User: The target is cytochrome c from Aliivibrio: MKKIGIVALFSFSVMAADYSQEIETRQDNFQHLDATADLLDDEFDKGVLDWDRIMPLAQSAHLTVEEQKTLFPEGSADNSRARTKIWDQKAEFEGKFNTLSQQFMLISEAAVEQDEVAARAALDKAFSQCRSCHMNYRSLW

The starting nanobody, numbered sequentially like the target, is: QLQLVESGGGLVQAGGSMRLSCAASRNIRLLIMGWHRQAPGKQRELVAKILDDDTDYADSVKGRFTISRDNTKNTVYLQMNSLKVEDTAVYYCAAINLLIGETYWGQGTQVTVSS

The predicted pose of the binder on its target:
């Protein structure tokens, strides 16, 4: 009576995960977030703020970041620009996205109150948080 | 998507000063901005880069060159002092978009330092 050791070898090859959808979606989401952040910056450069444009832009950025948090499963670094450090420090990485999401939500809330000081402070913190994440996606020249 | 336009190059005597400018077609707050140069027959090399207030310089230009930026004008500058003949090169503005990881180059501006 022989145990099934030979059959187990074939089972391991089937366990390989395909994260191509998550990688593609997170790349698309970063492009959307970049475009949205650029539009927000343009709105805040105006002499008179258009809160009706700012609010939906901030909301869109917030929702994009919320989805992004779910798109970094372990093992999904293959041929992407994401560094393996993300998964070594997953709680810290997720904390950066949580902070970023909160800042975009704060812009949206400040737009309801038309509170320019609060909105600008939240935008500055959101951009600072984006910059602190650059080590996760891009090496220097 | 992103366009970088250099200006300020030209002819200068050794020991002189020159300021280069690079205007970007969008906000630069999410970009690493930098200057590279390429002398005749040599490979392009990093001269200076800036992200927020963090700057870095090639050893050959430290103490002589200063990179700075003006976010309200979407512009990065290279102040070049105590110029030497070996600083003669085409200077390229460059940017890396931190969110999407793409690198962008300007057209280049010639700097010629005469002895």
């Amino acid at each position: 009576m022989k145990k099934i050791g030979i059959v187990a070898l074939f089972s391991f090859s089937v366990m390989a995960a395909d994260y191509s959808q998550e990688i593609e979606t997170r790349q698309d989401n970063f492009q959307h977030l970049d475009a949205t952040a650029d539009l927000l910056d343009d709105e805040f450069d105006k002499g008179v703020l258009d809160w009706d444009r700012i609010m939906p832009l901030a909301q869109s950025a917030h929702l994009t970041v919320e989805e992004q948090k779910t798109l970094f499963p372990e093992g999904s670094a293959d041929n992407s620009r994401a560094r393996t450090k993300i998964w070594d420090q997953k709680a810290e990485f997720e904390g950066k996205f949580n902070t970023l999401s909160q800042q975009f939500m704060l812009i949206s809330e400040a737009a309801v109150e038309q509170d320019e000081v609060a909105a600008r402070a939240a935008l500055d913190k959101a951009f600072s948080q984006c910059r602190s994440c650059h080590m996760n996606y891009r090496s220097l020249w | 998507q992103l366009q970088l336009v250099e200006s300020g190059g030209g002819l200068v005597q050794a020991g002189g000063s020159m300021r280069l400018s690079c205007a970007a077609s969008r906000n630069i707050r999410l970009l690493i901005m930098g200057w590279h140069r390429q002398a005749p027959g040599k490979q392009r090399e990093l001269v200076a880069k800036i992200l927020d207030d963090d700057t870095d310089y090639a050893d050959s230009v430290k103490g002589r060159f200063t990179i700075s930026r003006d976010n309200t004008k979407n512009t990065v500058y290279l102040q070049m002092n105590s110029l030497k003949v070996e600083d003669t090169a085409v200077y390229y503005c460059a940017a890396i978009n931190l969110l999407i990881g793409e690198t962008y180059w300007g057209q280049g501006t010639q700097v010629t330092v005469s002895s």

Model: All structures and outcomes here are computed predictions, with no experimental check.

User: In the first round, is the binder likely to gain or lose affinity with A95S?

Model: It is likely to lose a great deal. A95, in the binder's CDR3, only grazes target W141, and the serine variant has no reliable pose. So slight a contact doesn't explain the loss. The starting design remains the template, the best design so far, on which edits are made.

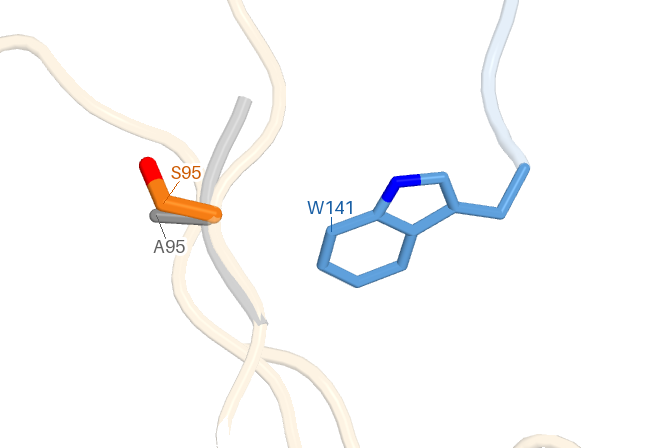
A95S laid onto the earlier pose near target W141, with the old side chain gray, the new one orange and the target blue. Here and below, any dashes link polar atoms that lie close in one sampled model; the discussion ignores those that don't recur across predictions.

User: Are L51E and L99T together likely to make the binder stickier?

Model: No, likely far less sticky. In the template, L51 in CDR2 rests against target R131, and L99 in CDR3 against target L33, D34 and C130. The variant cannot be placed with confidence. Both edits trade hydrophobic surface for polar groups, which may spoil that packing, but their effects can't be separated.

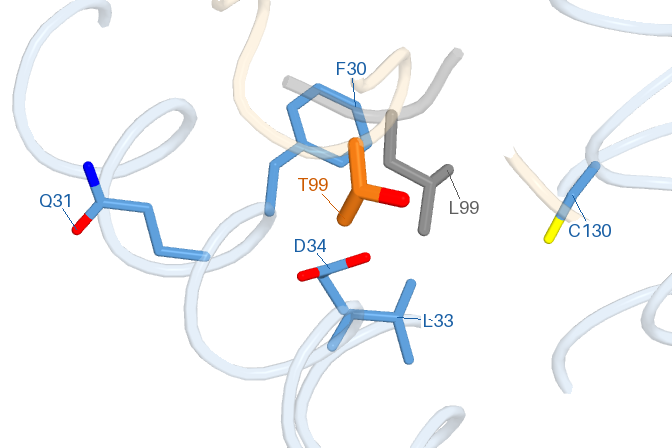
L99T with target F30, L33, D34 and C130.

User: Do L30Y and L99F leave the target bound more firmly than the template does?

Model: No, far less firmly, by prediction. L30 in CDR1 lies against target F127 and C130, and binder L99 also reaches C130. With both edits, no dependable pose emerges. Two aromatic rings may crowd this patch, though either could be responsible alone.

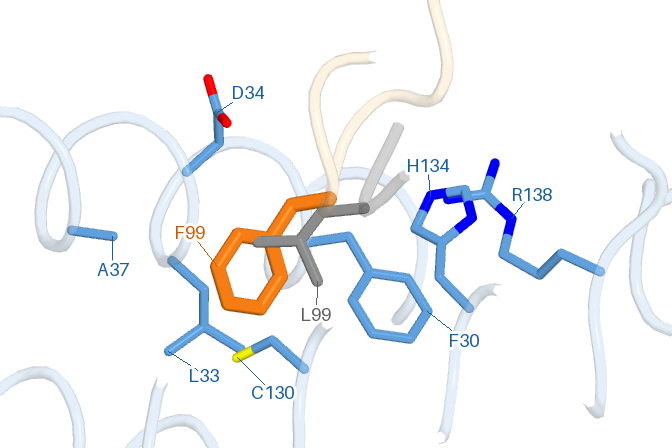
L99F with target F30, L33, D34, C130 and H134.

User: Does R29L with A95V reduce the binder's hold?

Model: Yes, the predicted hold is greatly reduced. R29 in CDR1 forms salt bridges with target D41 and D124, leans on D41 and F127, and makes a backbone hydrogen bond to R131. Leucine cannot form salt bridges, while valine adds bulk at binder position 95. The pose is uncertain, and neither edit can be singled out.

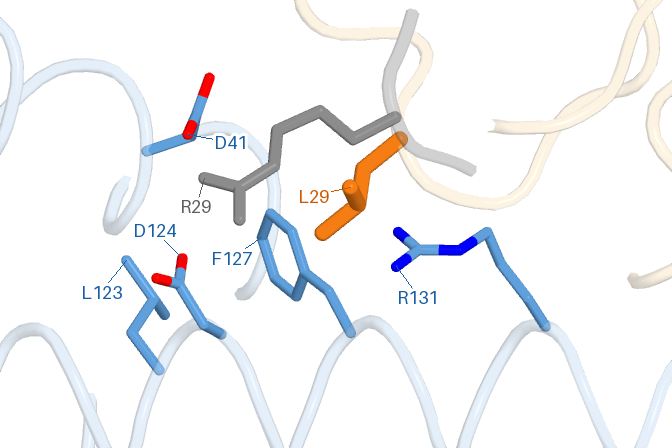
R29L laid onto the earlier pose, with target D41, D124, F127 and R131.

User: What would you expect from I100W?

Model: Expect much weaker binding. I100 in CDR3 sits against Q31 and D34 on a target helix. The tryptophan variant has no convincing placement, perhaps because its double ring is too large to lie there.

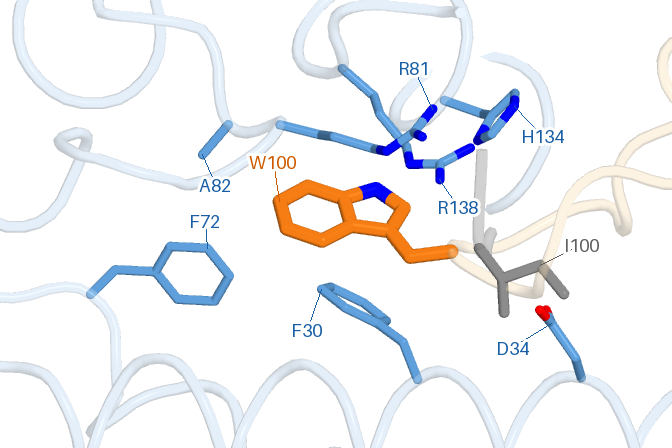
I100W with target F30, D34, H134 and R138.

User: Assess whether N97F is likely to gain or lose affinity.

Model: It is likely to lose affinity. N97 in CDR3 hydrogen-bonds to target D34, and the variant's pose is unreliable. Phenylalanine's side chain has no donor, so it probably deprives that carboxylate of a partner.

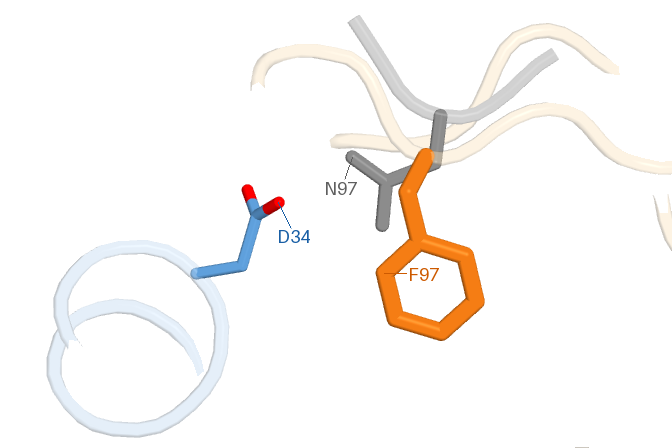
N97F with target D34.

User: Is L99I likely to make the binder stickier?

Model: Yes, likely stickier. Where leucine meets target L33, D34 and C130, isoleucine meets F30 and D34. In CDR1, binder N27 also gains hydrogen bonds to target D42 and the backbone of D38. Moving the branch point while keeping size and hydrophobicity may let both loops settle better. L99I joins the template.

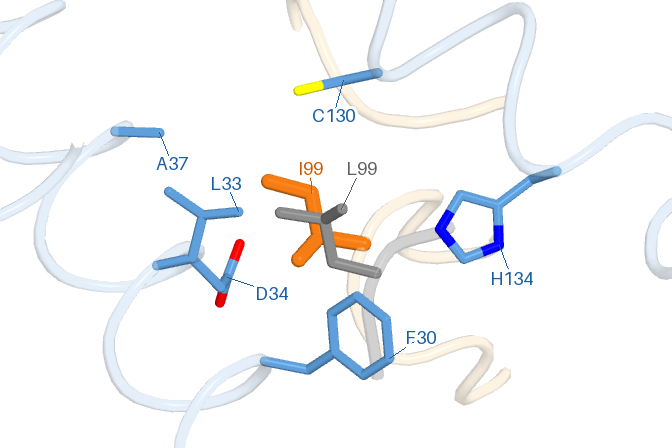
L99I with target F30, L33, D34 and C130.

User: Does R26K leave the target bound more firmly than this new template does?

Model: No, it is modelled as bound far less firmly. R26 in CDR1 forms a salt bridge with target D34 and lies along D38. Lysine keeps the charge, yet gives no trustworthy pose. Arginine's reach and its flat group of hydrogen-bond donors may therefore matter too.

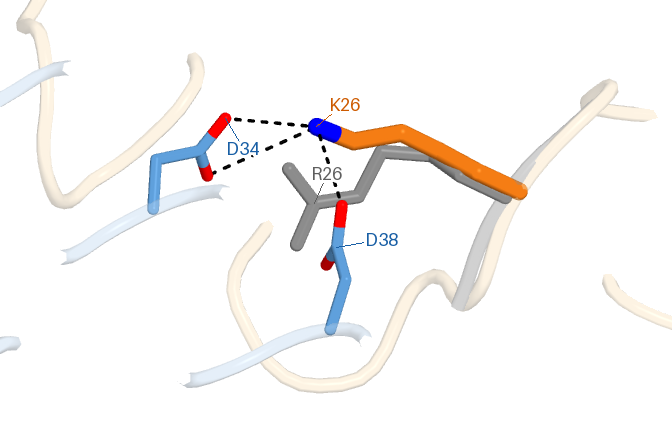
R26K with target D34 and D38.

User: Does I32T reduce how well the binder holds on?

Model: Yes, the computed hold drops sharply. I32 in CDR1 touches W141, the target's terminal residue, and the variant cannot be placed reliably. Threonine is smaller and more polar, so it probably covers the indole ring less well.

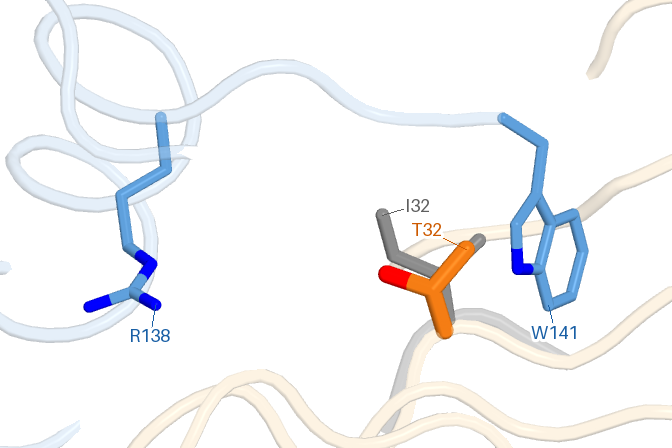
I32T with target R138 and W141.

User: What would you expect if R29W were applied?

Model: Expect weaker binding. In this template, R29 forms salt bridges with target D41 and D45 and rests on D41 and F127. Tryptophan keeps only the F127 contact, while binder K49 gains one with target R138. Packing apparently cannot replace charge pairing at this acidic patch.

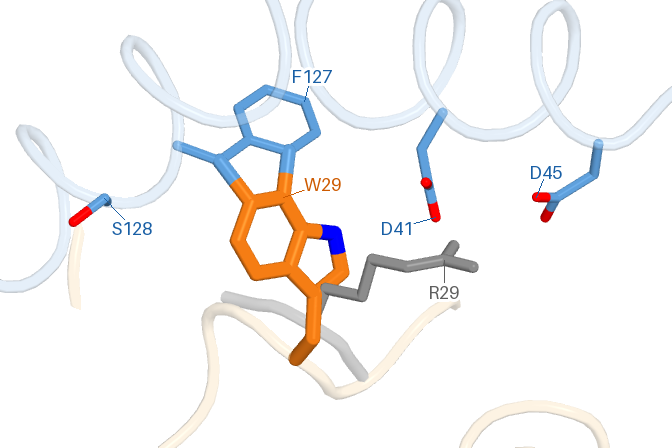
R29W with target D41, D45 and F127.

User: Is L30I with N97S likely to gain or lose affinity?

Model: It is likely to lose a lot. Binder L30 touches target F127, and binder N97 hydrogen-bonds to target D34. The variant has no credible pose. Serine may be too short to reach D34, or isoleucine may fit poorly against F127, but this round cannot tell which.

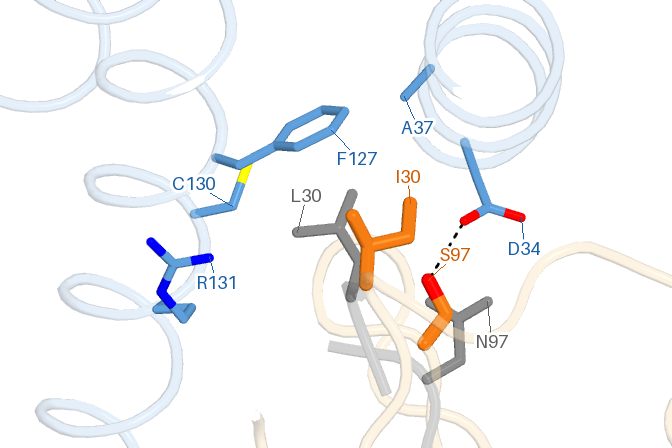
L30I and N97S with target D34, F127, C130 and R131.

User: Is L98Y likely to make the binder stickier?

Model: No, likely much less sticky. L98 in CDR3 nestles against target R131 and H134, with a backbone hydrogen bond to H134. Tyrosine leaves the pose in doubt, and its long, rigid side chain may not fit against this helix.

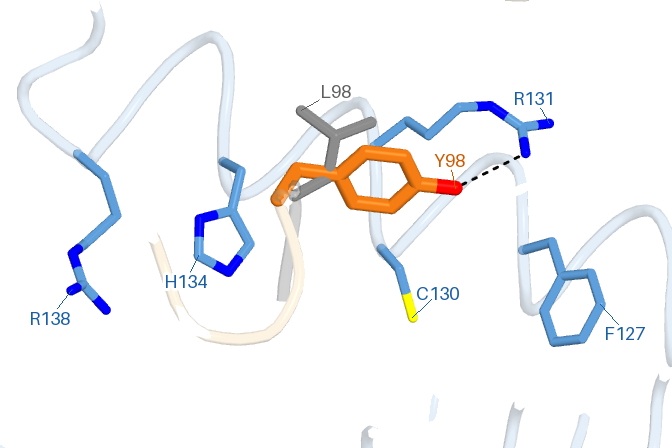
L98Y with target C130, R131 and H134.

User: Does L98W leave the target bound more firmly than the template does?

Model: No, far less firmly in the prediction. No reliable pose replaces leucine's fit against target R131 and H134. With tyrosine and tryptophan both faring badly, limited room at binder position 98 is a plausible reason.

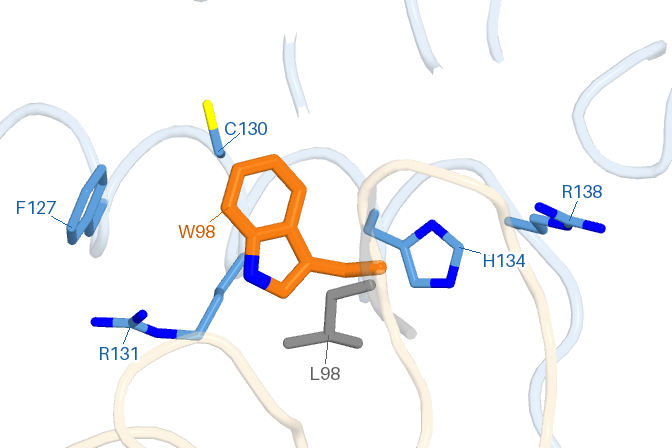
L98W with target C130, R131 and H134.

User: Do L30Y and D52Q reduce the hold?

Model: Yes, the expected hold is far weaker. Binder L30 rests on target F127, while D52 in CDR2 lies against target R131 and forms a salt bridge with it. Glutamine removes that charge and tyrosine adds bulk, and the resulting pose is uncertain. L30Y appears in two poor pairs, but neither isolates it.

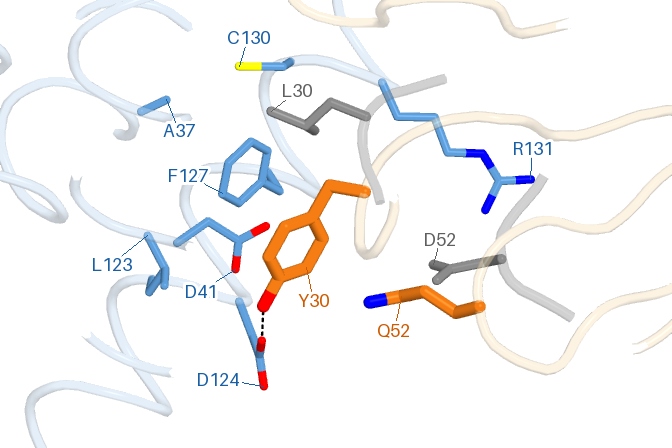
L30Y and D52Q with target D41, F127, C130 and R131.

User: What would you expect from I99H?

Model: Expect much weaker binding. Binder I99 fits against target F30 and D34, whereas the histidine variant has no dependable placement. A polar ring probably suits this spot less than an aliphatic chain, which also fits the poor pairs containing threonine or phenylalanine here.

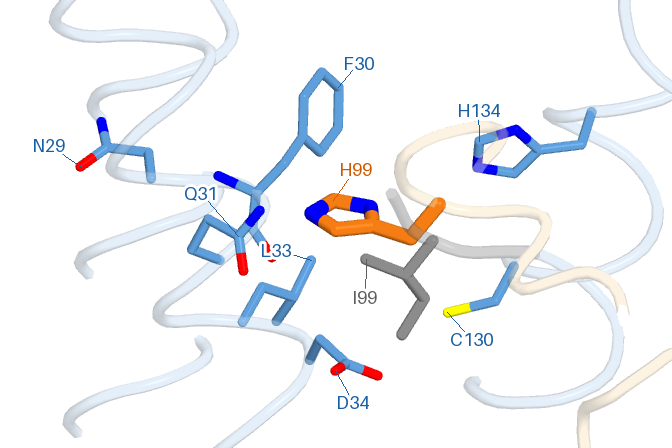
I99H laid onto the earlier pose, with target F30, L33, D34 and C130.

User: Assess whether T103E is likely to gain or lose affinity.

Model: It is likely to gain affinity. T103 in CDR3 simply rests against target W141. Glutamate hydrogen-bonds to W141 and touches target L140, so its longer reach may secure the target's tail. Binder L98 loses its backbone hydrogen bond to target H134, apparently an affordable cost. T103E joins L99I in the template.

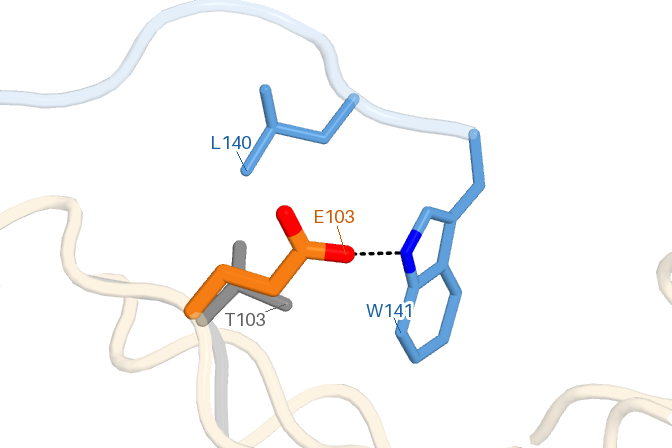
T103E with target L140 and W141.

User: Is L30D likely to make the binder stickier?

Model: No, likely less sticky. Binder position 30 leaves target F127 for a salt bridge with R131, and the pose shifts. Binder I32 gains contact with target L140, and binder K49 touches target M135 and hydrogen-bonds to its backbone. However, binder R26 loses its salt bridges to target D34 and D38, along with its packing against D38. The new contacts seem not to repay those losses.

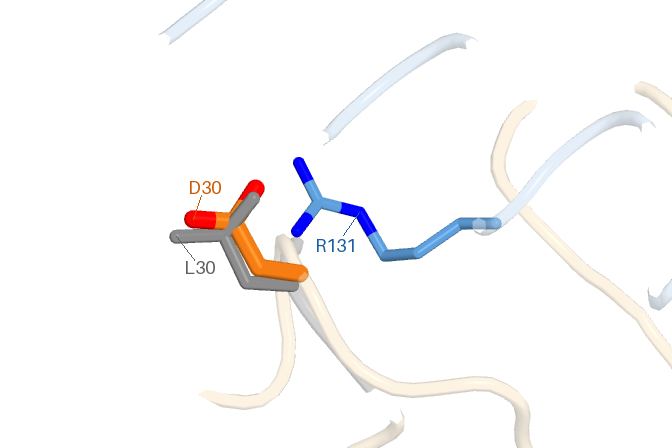
L30D with target R131, the old binder laid onto the new pose.

User: Do I32L and L98V leave the target bound more firmly than the template does?

Model: Yes, more firmly, as predicted. Binder L32 keeps the contact with target W141, and V98 meets target C130, R131 and H134, where the template's leucine meets only R131. Binder L51 and I100 gain contacts with target M135 and D34, respectively. Binder N27 loses a backbone hydrogen bond to target D38, and binder E103 comes away from target L140. Compact valine may sit closer to the helix, but the credit belongs to the pair, and both enter the template.

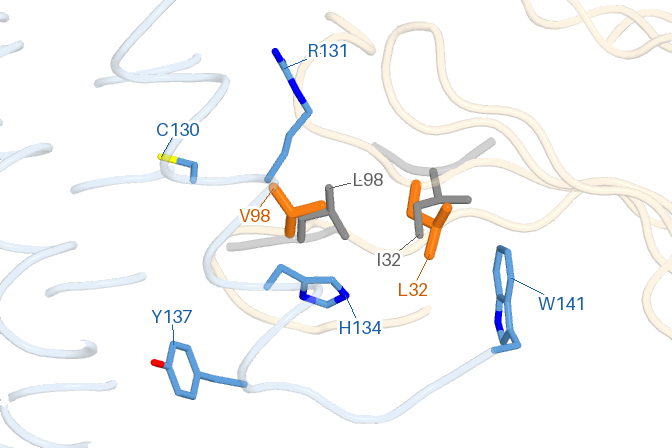
L98V and I32L with target C130, R131, H134 and W141.

User: Which design is best overall?

Model: The one carrying I32L, L98V, L99I and T103E, which has a confidently modelled interface and is predicted to bind far better than the start. Its sequence is: QLQLVESGGGLVQAGGSMRLSCAASRNIRLLLMGWHRQAPGKQRELVAKILDDDTDYADSVKGRFTISRDNTKNTVYLQMNSLKVEDTAVYYCAAINVIIGEEYWGQGTQVTVSS

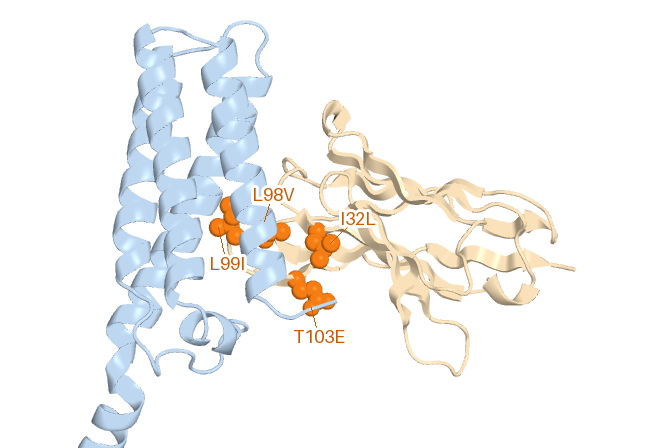
The whole final complex, with the target pale blue, the binder pale orange and the side chains that differ from the start as orange spheres.

User: What does this target want from a binder?

Model: Along the target's acidic helix, the predictions favor arginines and hydrogen-bond donors. Binder R26 pairs with target D34 and D38, and binder R29 with target D41 and D45. Binder N27 bonds to target D38 and D42, and binder N97 to target D34.

Against the helical faces, they favor modest aliphatic side chains: binder L30 on target F127, V98 on target C130, R131 and H134, and I99 and I100 around target F30 and D34. Binder L51 and D52 give target R131 packing and a countercharge, though neither is varied alone.

Around target W141, they favor hydrophobic cover from binder L32 and a hydrogen bond from binder E103. The binder's H36, L46, K49, A94 and I96 also surround it, but no edit probes them.

The predictions argue against aromatic rings at binder positions 98 to 100, replacing R26 even with lysine, and giving up R29's charge or N97's amide. They also disfavor small polar replacements such as L30D, I32T and A95S, even when, as with L30D, a new salt bridge forms.